User: What surface of the target, a cytochrome c from Pseudomonadota, does this 64-residue minibinder cover?

Target sequence: MRFVLKTVMVLGLAGFALTAGAGEKRYTASNAKWQAECSSCHIAYPPQLLPAVSWQRILGGLDRHFGTDASMEAKATEEIGAFLAANAARGKRAQRAGNQIRITETPWFRHEHDEVAPAVWKSPKVKSAANCAACHLGAESGDYSEHNVRMPR

Starting binder sequence: NKEEEYQALQKQLQRVQALAELVEDQLQSMGGKDKKATALSEKFLKILQARIKDLQQQMKDVIQ

Here is the predicted structure of the unmutated complex.
């Protein structure tokens, strides 16, 4: 997930491609149908948080989407599925996710949030670990960077 | 115009077919080890197959 600007080096700045781990987690991929359909009950979670296979399984189970019927027309399901697959998690994040369809139960999520006291997740202002916006102030726009985090009081 | 409409449908069809192939490959690599996960992926594949049939029908309708 780093935005390695890879782009590039066309600038000839040989010494600057040292680290991609600047800690900036900004997920800018967007699709209008995905925003419209997947943000009605919760924020639309960035595609980069799960591998393609997990998104495909979520879309196959929309009639019982964590207890709710979120079924869509085939055209919308296909369009969103293509968008999710193109932007899904890759590499070790994807390999370690296995068959998981819950972002909050993936190994990387647990590791990144292991410093959050258990009581915080249950507090009235958070209610669940899936409520990213309770702490990530830019979550709706894809900004999950650490400098834009505020713990609820 | 009809030619632009047909070409747009053709691009959509190619995209959906590629996605369906990816899901089919994933299903083969699983070997049936996780029945619930397999069933979910199969349901998604059926949605894509229905979409493919619909796009093919739309393309036929454009050229009639």
């Amino acid at each position: 997930m780093r935005f390695v600007l890879k782009t590039v080096m066309v600038l000839g700045l040989a010494g600057f491609a040292l680290t991609a781990g600047a800690g900036e987690k900004r997920y800018t991929a967007s699709n209008a149908k995905w925003q419209a359909e997947c943000s009605s009950c919760h924020i639309a979670y960035p595609p980069q948080l799960l591998p393609a296979v997990s998104w495909q399984r979520i879309l196959g189970g929309l009639d019982r989407h964590f207890g709710t019927d979120a079924s869509m027309e085939a055209k919308a399901t296909e369009e969103i599925g293509a968008f999710l697959a193109a932007n899904a998690a890759r590499g070790k994040r994807a390999q370690r996710a296995g068959n998981q369809i819950r972002i909050t139960e993936t190994p990387w999520f647990r590791h990144e949030h292991d410093e959050v006291a258990p009581a915080v997740w249950k507090s009235p202002k958070v209610k669940s670990a899936a409520n990213c916006a309770a702490c990530h102030l830019g979550a709706e726009s894809g900004d999950y960077s650490e400098h834009n985090v505020r713990m609820p009081r | 115009n009809k030619e632009e409409e047909y070409q747009a449908l053709q691009k959509q069809l190619q995209r959906v077919q590629a996605l369906a192939e990816l899901v089919e490959d994933q299903l083969q690599s699983m070997g049936g080890k996780d029945k619930k996960a397999t069933a979910l992926s199969e349901k998604f594949l059926k949605i894509l197959q229905a979409r493919i049939k619909d796009l093919q029908q739309q393309m036929k309708d454009v050229i009639q």

Reply: Its two helices cover a mostly helical face of the target, running from about Val53 to Gly60 and from Ala74 to Ala82, with neighbouring loops at the edge. Small and nonpolar residues mix there with charged ones such as Arg57 and Glu78. All structures and outcomes here are computer predictions, with no binding measurements behind them. Each design is compared with the baseline, the best design up to that point.

User: Good or bad for predicted binding: Asp34 to Gln with Phe44 to Val?

Reply: Very bad. In the starting design, the binder's loop residue Asp34 hydrogen-bonds to the target's Asn99, and Phe44, on the second helix, rests against the target's Gln56, Leu59 and Thr77. The variant cannot be placed reliably on the target. Valine may be too small to replace the ring, but either mutation could be responsible.

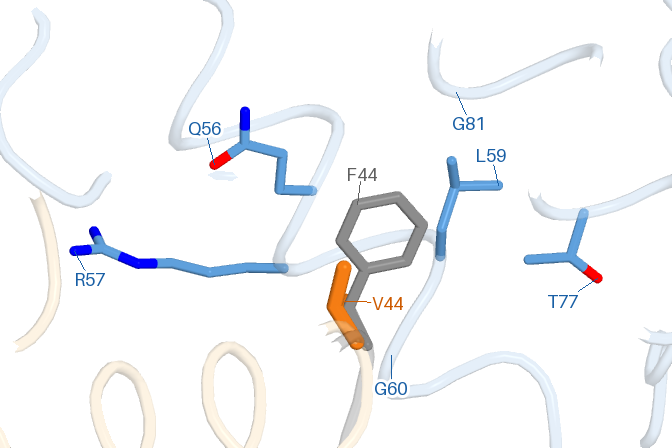
Phe44 to Val, overlaid on the earlier pose near Gln56, Leu59 and Thr77, with the old side chain gray, the new one orange and target residues blue. Here and below, any dashes link polar atoms that lie close in one sampled model; the text counts only contacts that most of the models share.

User: Tighter or looser binding after Leu22 to Val and Phe44 to Arg?

Reply: Much looser, by prediction. Leu22, on the binder's first helix, only grazes the target's Gln56, while Phe44 is well engaged, and after the mutations no dependable pose emerges. A charge beside the target's nonpolar Leu59 is plausibly costly, though the two effects cannot be separated.

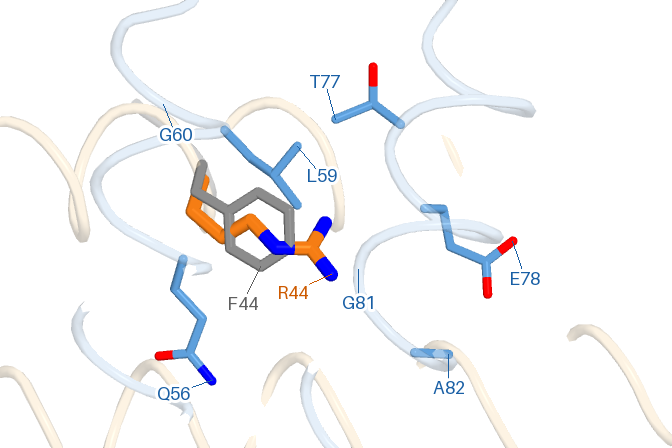
Phe44 to Arg, overlaid on the earlier pose, with the target's Gln56, Leu59 and Thr77.

User: Does Arg15 to Met weaken binding?

Reply: Yes, the model has it weakening sharply. Arg15, on the first helix, forms a salt bridge with the target's Glu78 and touches Ala82. Methionine is long but uncharged, and the binder's position becomes uncertain. The starting design may depend on that charge pair.

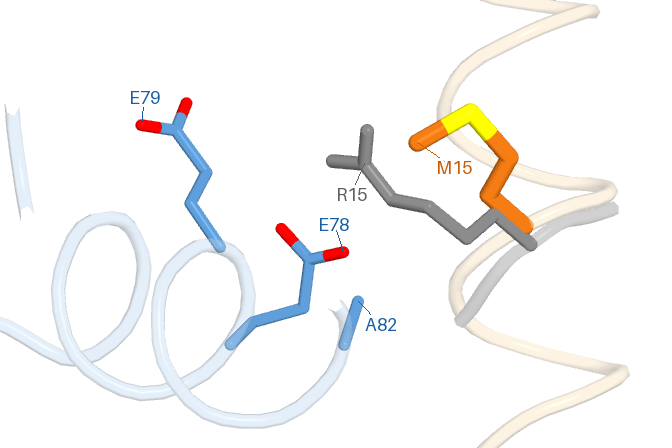
Arg15 to Met, beside the target's Glu78, Glu79 and Ala82.

User: Can Asp34 to Ser with Ile47 to Ser be regarded as beneficial?

Reply: No, the pair is predicted to be highly detrimental. Asp34 had its hydrogen bond to the target's Asn99, and Ile47, on the second helix, covered the target's Ala74 and Thr77. No reliable complex remains. Serine offers little nonpolar surface in place of isoleucine, but the loop mutation may share the blame.

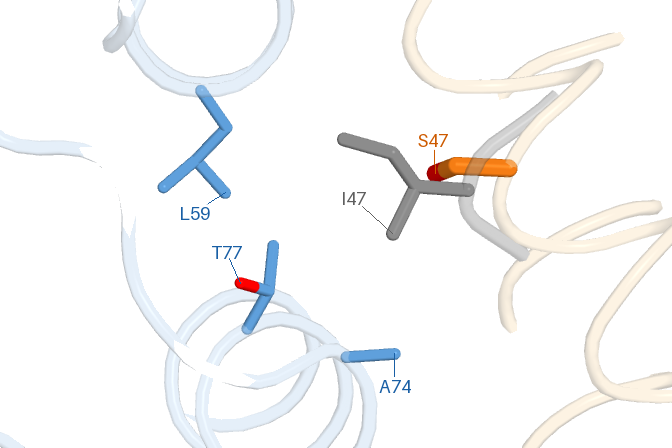
Ile47 to Ser, near the target's Leu59, Ala74 and Thr77.

User: Might the Arg15 to Gln variant be expected to bind more poorly?

Reply: Yes, far poorer binding is expected. Glutamine can hydrogen-bond, yet it keeps no consistent contact where arginine reached the target's Glu78 and Ala82. In this baseline, polarity alone seems no substitute for the charge.

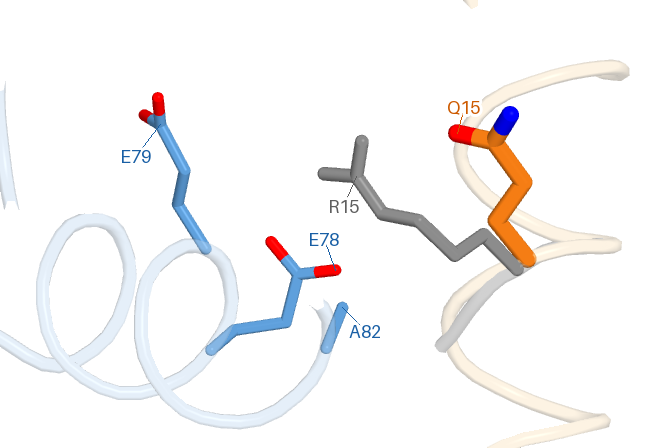
Arg15 to Gln, with the target's Glu78, Glu79 and Ala82.

User: Suppose the binder carries Leu40 to Asp. What happens?

Reply: Predicted binding improves greatly. Leu40, on the second helix, lay against the target's Arg57 without answering its charge. Aspartate keeps that contact and forms salt bridges with both Arg57 and Arg64. A carboxylate suits this basic patch, which probably explains the gain. This design becomes the baseline.

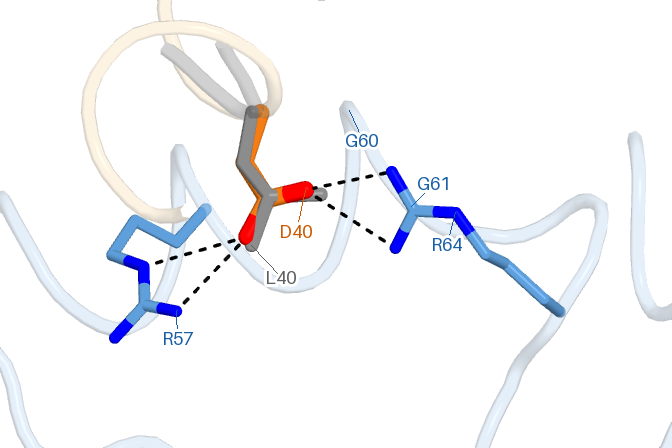
Leu40 to Asp, next to the target's Arg57 and Arg64.

User: Is Phe44 to Ser good or bad in the model?

Reply: Very bad. The ring that met the target's Gln56, Leu59 and Thr77 is gone, and even with Asp40 the binder finds no convincing placement. This mutation isolates position 44. Together with the valine and arginine designs, it suggests that the site needs a large nonpolar side chain.

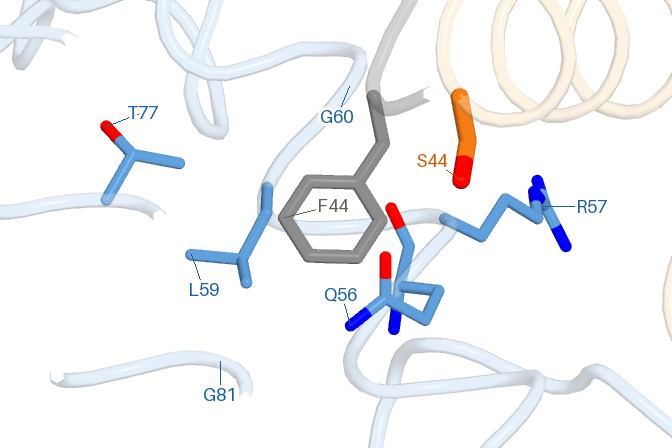
Phe44 to Ser, overlaid on the earlier pose, with the target's Gln56, Leu59 and Thr77.

User: Tighter or looser after Leu48 to Tyr and Arg51 to Gln?

Reply: Neither, really, in the prediction. Both second-helix residues touched the target's Glu78, with Arg51 forming a salt bridge to it and also meeting Ala74 and Lys75. The variant sits differently: Tyr48 lies against the target's Ala117 and hydrogen-bonds to the backbone of Glu115 and Ala117, while Gln51 just brushes Val4. A similar result in another pose does not show that the original site tolerates these mutations, and neither is kept.

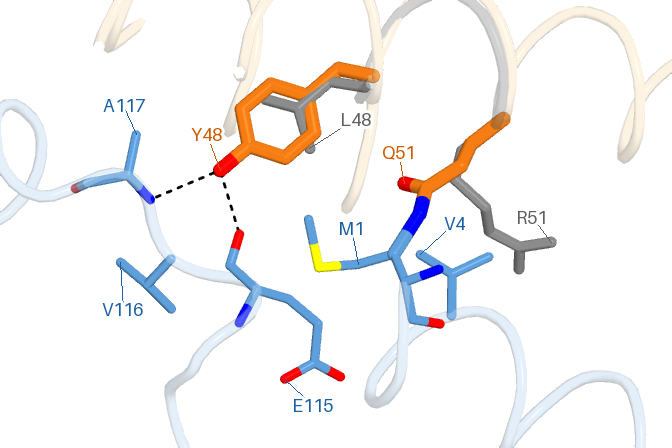
Leu48 to Tyr and Arg51 to Gln, with the old binder overlaid on the new pose near the target's Val4, Glu115 and Ala117.

User: Does Arg15 to Ala weaken binding?

Reply: No, modelled binding looks about the same. Alanine gives up the salt bridge to the target's Glu78 and the contact with Ala82, and makes no lasting contact of its own. The contacts don't explain why it fares better than methionine or glutamine. Those designs lacked Asp40, so its salt bridges may make Arg15 dispensable. The baseline is unchanged.

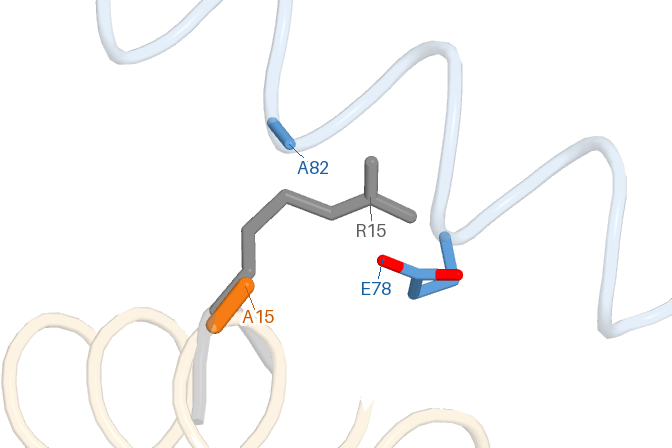
Arg15 to Ala, near the target's Glu78 and Ala82.

User: Can Ser41 to Leu be considered beneficial for engaging the target?

Reply: Yes, it is predicted to be beneficial. Ser41, on the second helix, hydrogen-bonded to the target's Gln56. Leucine trades that bond for contact with Val53, Gln56 and Arg57. Even polar residues have hydrocarbon stems, and covering these along with the valine seems worth more than the lost bond. Leu41 joins Asp40 in the baseline.

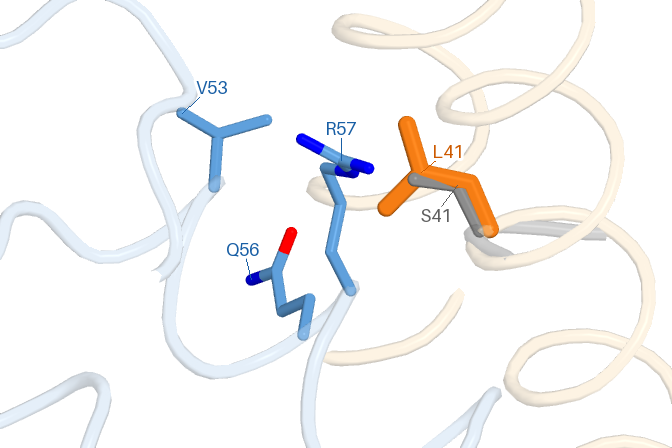
Ser41 to Leu, among the target's Val53, Gln56 and Arg57.

User: Might Lys36 to Glu be expected to give poorer binding?

Reply: No, binding should be similar in the model. Either residue at this second-helix position only skims the target's Arg57. Reversing the charge looks attractive beside an arginine, but no salt bridge forms, perhaps because the position is too peripheral. Lys36 stays.

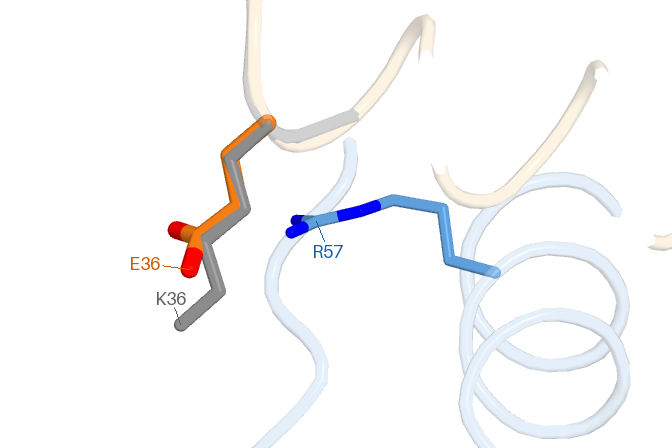
Lys36 to Glu, beside the target's Arg57.

User: Suppose Arg51 to Lys is introduced. What happens to binding?

Reply: It is predicted to weaken. Arg51 lies along the target's Lys75 and Glu78 and makes a salt bridge with the latter. Lysine keeps the charge but loses the bridge, hardly reaching either residue. Arginine's longer reach and broad guanidinium group probably matter in this pose, so it remains.

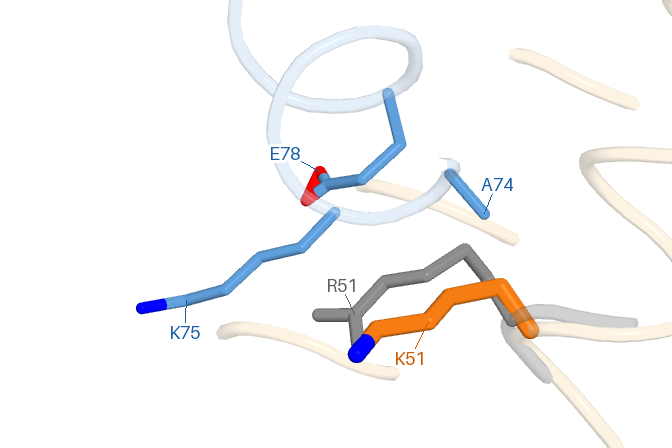
Arg51 to Lys, with the target's Ala74, Lys75 and Glu78.

User: Good or bad for predicted binding: Gln12 to His with Gln26 to Asn?

Reply: Good. Both lie on the first helix. Gln12 had no persistent contact, whereas His12 rests against the target's Glu78 and hydrogen-bonds to it. Asn26 retains glutamine's contact with the target's Val53 and adds a hydrogen bond to Gln56. Meanwhile, the binder's Arg15 loses its salt bridge to Glu78 and its contact with Ala82. The new hydrogen bonds may outweigh that loss, though neither mutation can be credited alone. Both enter the baseline.

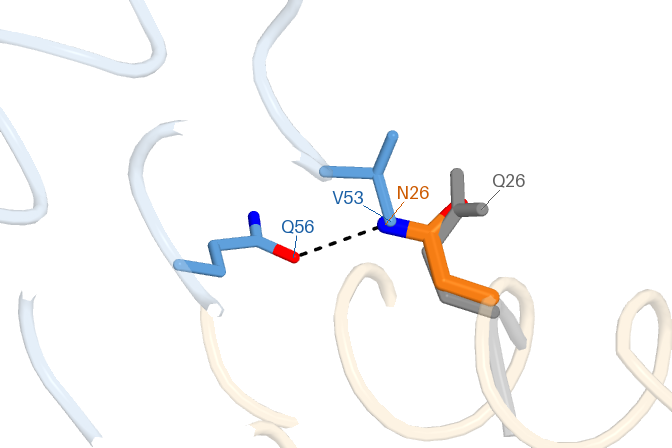
Gln26 to Asn, next to the target's Val53 and Gln56.

User: Is binding tighter or looser after Leu22 to Met?

Reply: Neither, as computed. Leucine lightly brushes the target's Ala52, Gln56 and Ala85, while the more flexible methionine settles against Ala85. Swapping one nonpolar side chain for another at this margin seems to matter little, and Leu22 is retained.

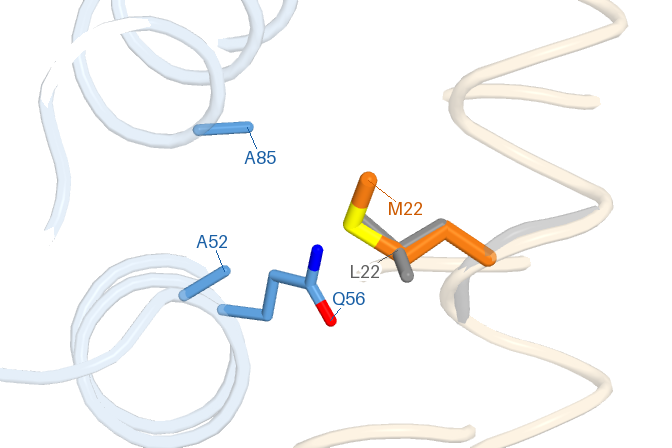
Leu22 to Met, near the target's Ala52, Gln56 and Ala85.

User: Does Ala37 to Tyr weaken binding?

Reply: Yes, it does in the prediction. Ala37, on the second helix, sits against the target's Arg57. Tyrosine reaches Val53 and Asn99 as well, but the binder's Leu41 loses contact with Val53, and its Leu19 with the target's Gly81. The bulky ring may disturb the fit around it, so alanine stays.

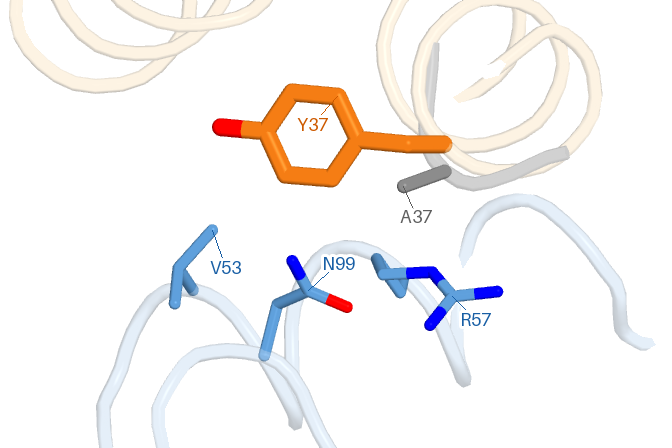
Ala37 to Tyr, with the target's Val53, Arg57 and Asn99.

User: Can Val16 to Glu be regarded as beneficial?

Reply: No, it is predicted to be strongly detrimental. Val16, on the first helix, leans on the target's Glu78. Glutamate holds no stable contact, and the binder adopts a different pose. Repulsion between the two carboxylates is a likely cause, and the mutation is dropped.

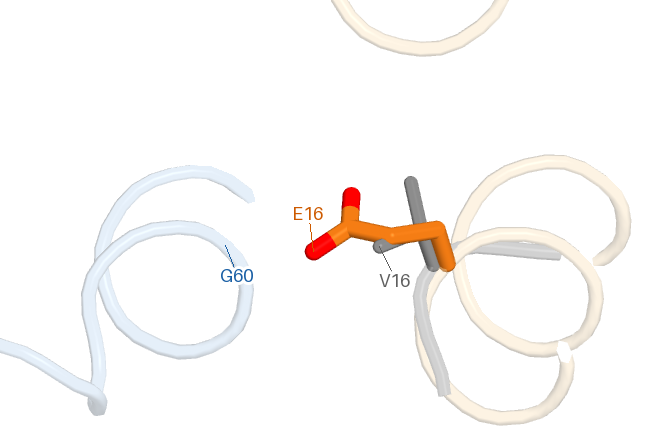
Val16 to Glu, with the old binder overlaid on the new pose and the target's Gly60 drawn.

User: Which design is best overall?

Reply: The one combining Gln12 to His, Gln26 to Asn, Leu40 to Asp and Ser41 to Leu. It is predicted to bind far better than the start, with a confidently modelled interface.

Final binder sequence: NKEEEYQALQKHLQRVQALAELVEDNLQSMGGKDKKATADLEKFLKILQARIKDLQQQMKDVIQ

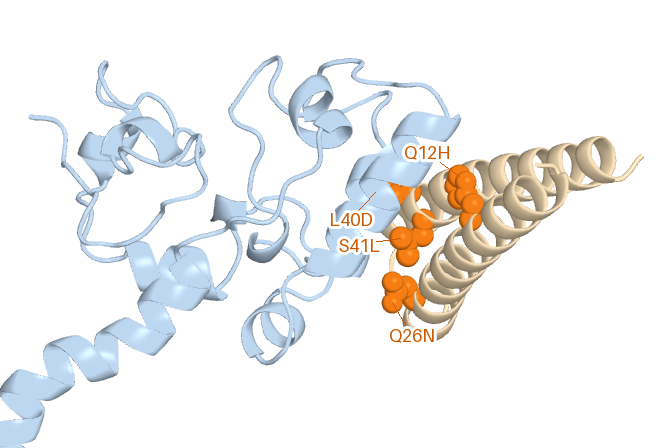
The whole final complex, with the target pale blue, the binder pale orange and the side chains that differ from the start as orange spheres.

User: What does this target want from a binder?

Reply: The predictions favor a nonpolar centre flanked by well-placed charges. In the binder, that means a large hydrophobic residue at 44, here phenylalanine, against the target's Gln56, Leu59 and Thr77, and leucine at 41 over Val53, Gln56 and Arg57. Ile47 extends this surface, though it is never mutated alone.

On one side, the target's Arg57 and Arg64 favor an acid at binder position 40. On the other, its Glu78 is best served by arginine at 51 and an uncharged residue such as valine at 16. His12 and Asn26 help as a pair, hydrogen-bonding to Glu78 and Gln56. Arg15 appears important in the starting design but less so once Asp40 is present, and the mutations at 22 and 36 make little difference.

The predictions argue against a small or charged residue at 44, an acid at 16, lysine at 51 and a bulky ring at 37.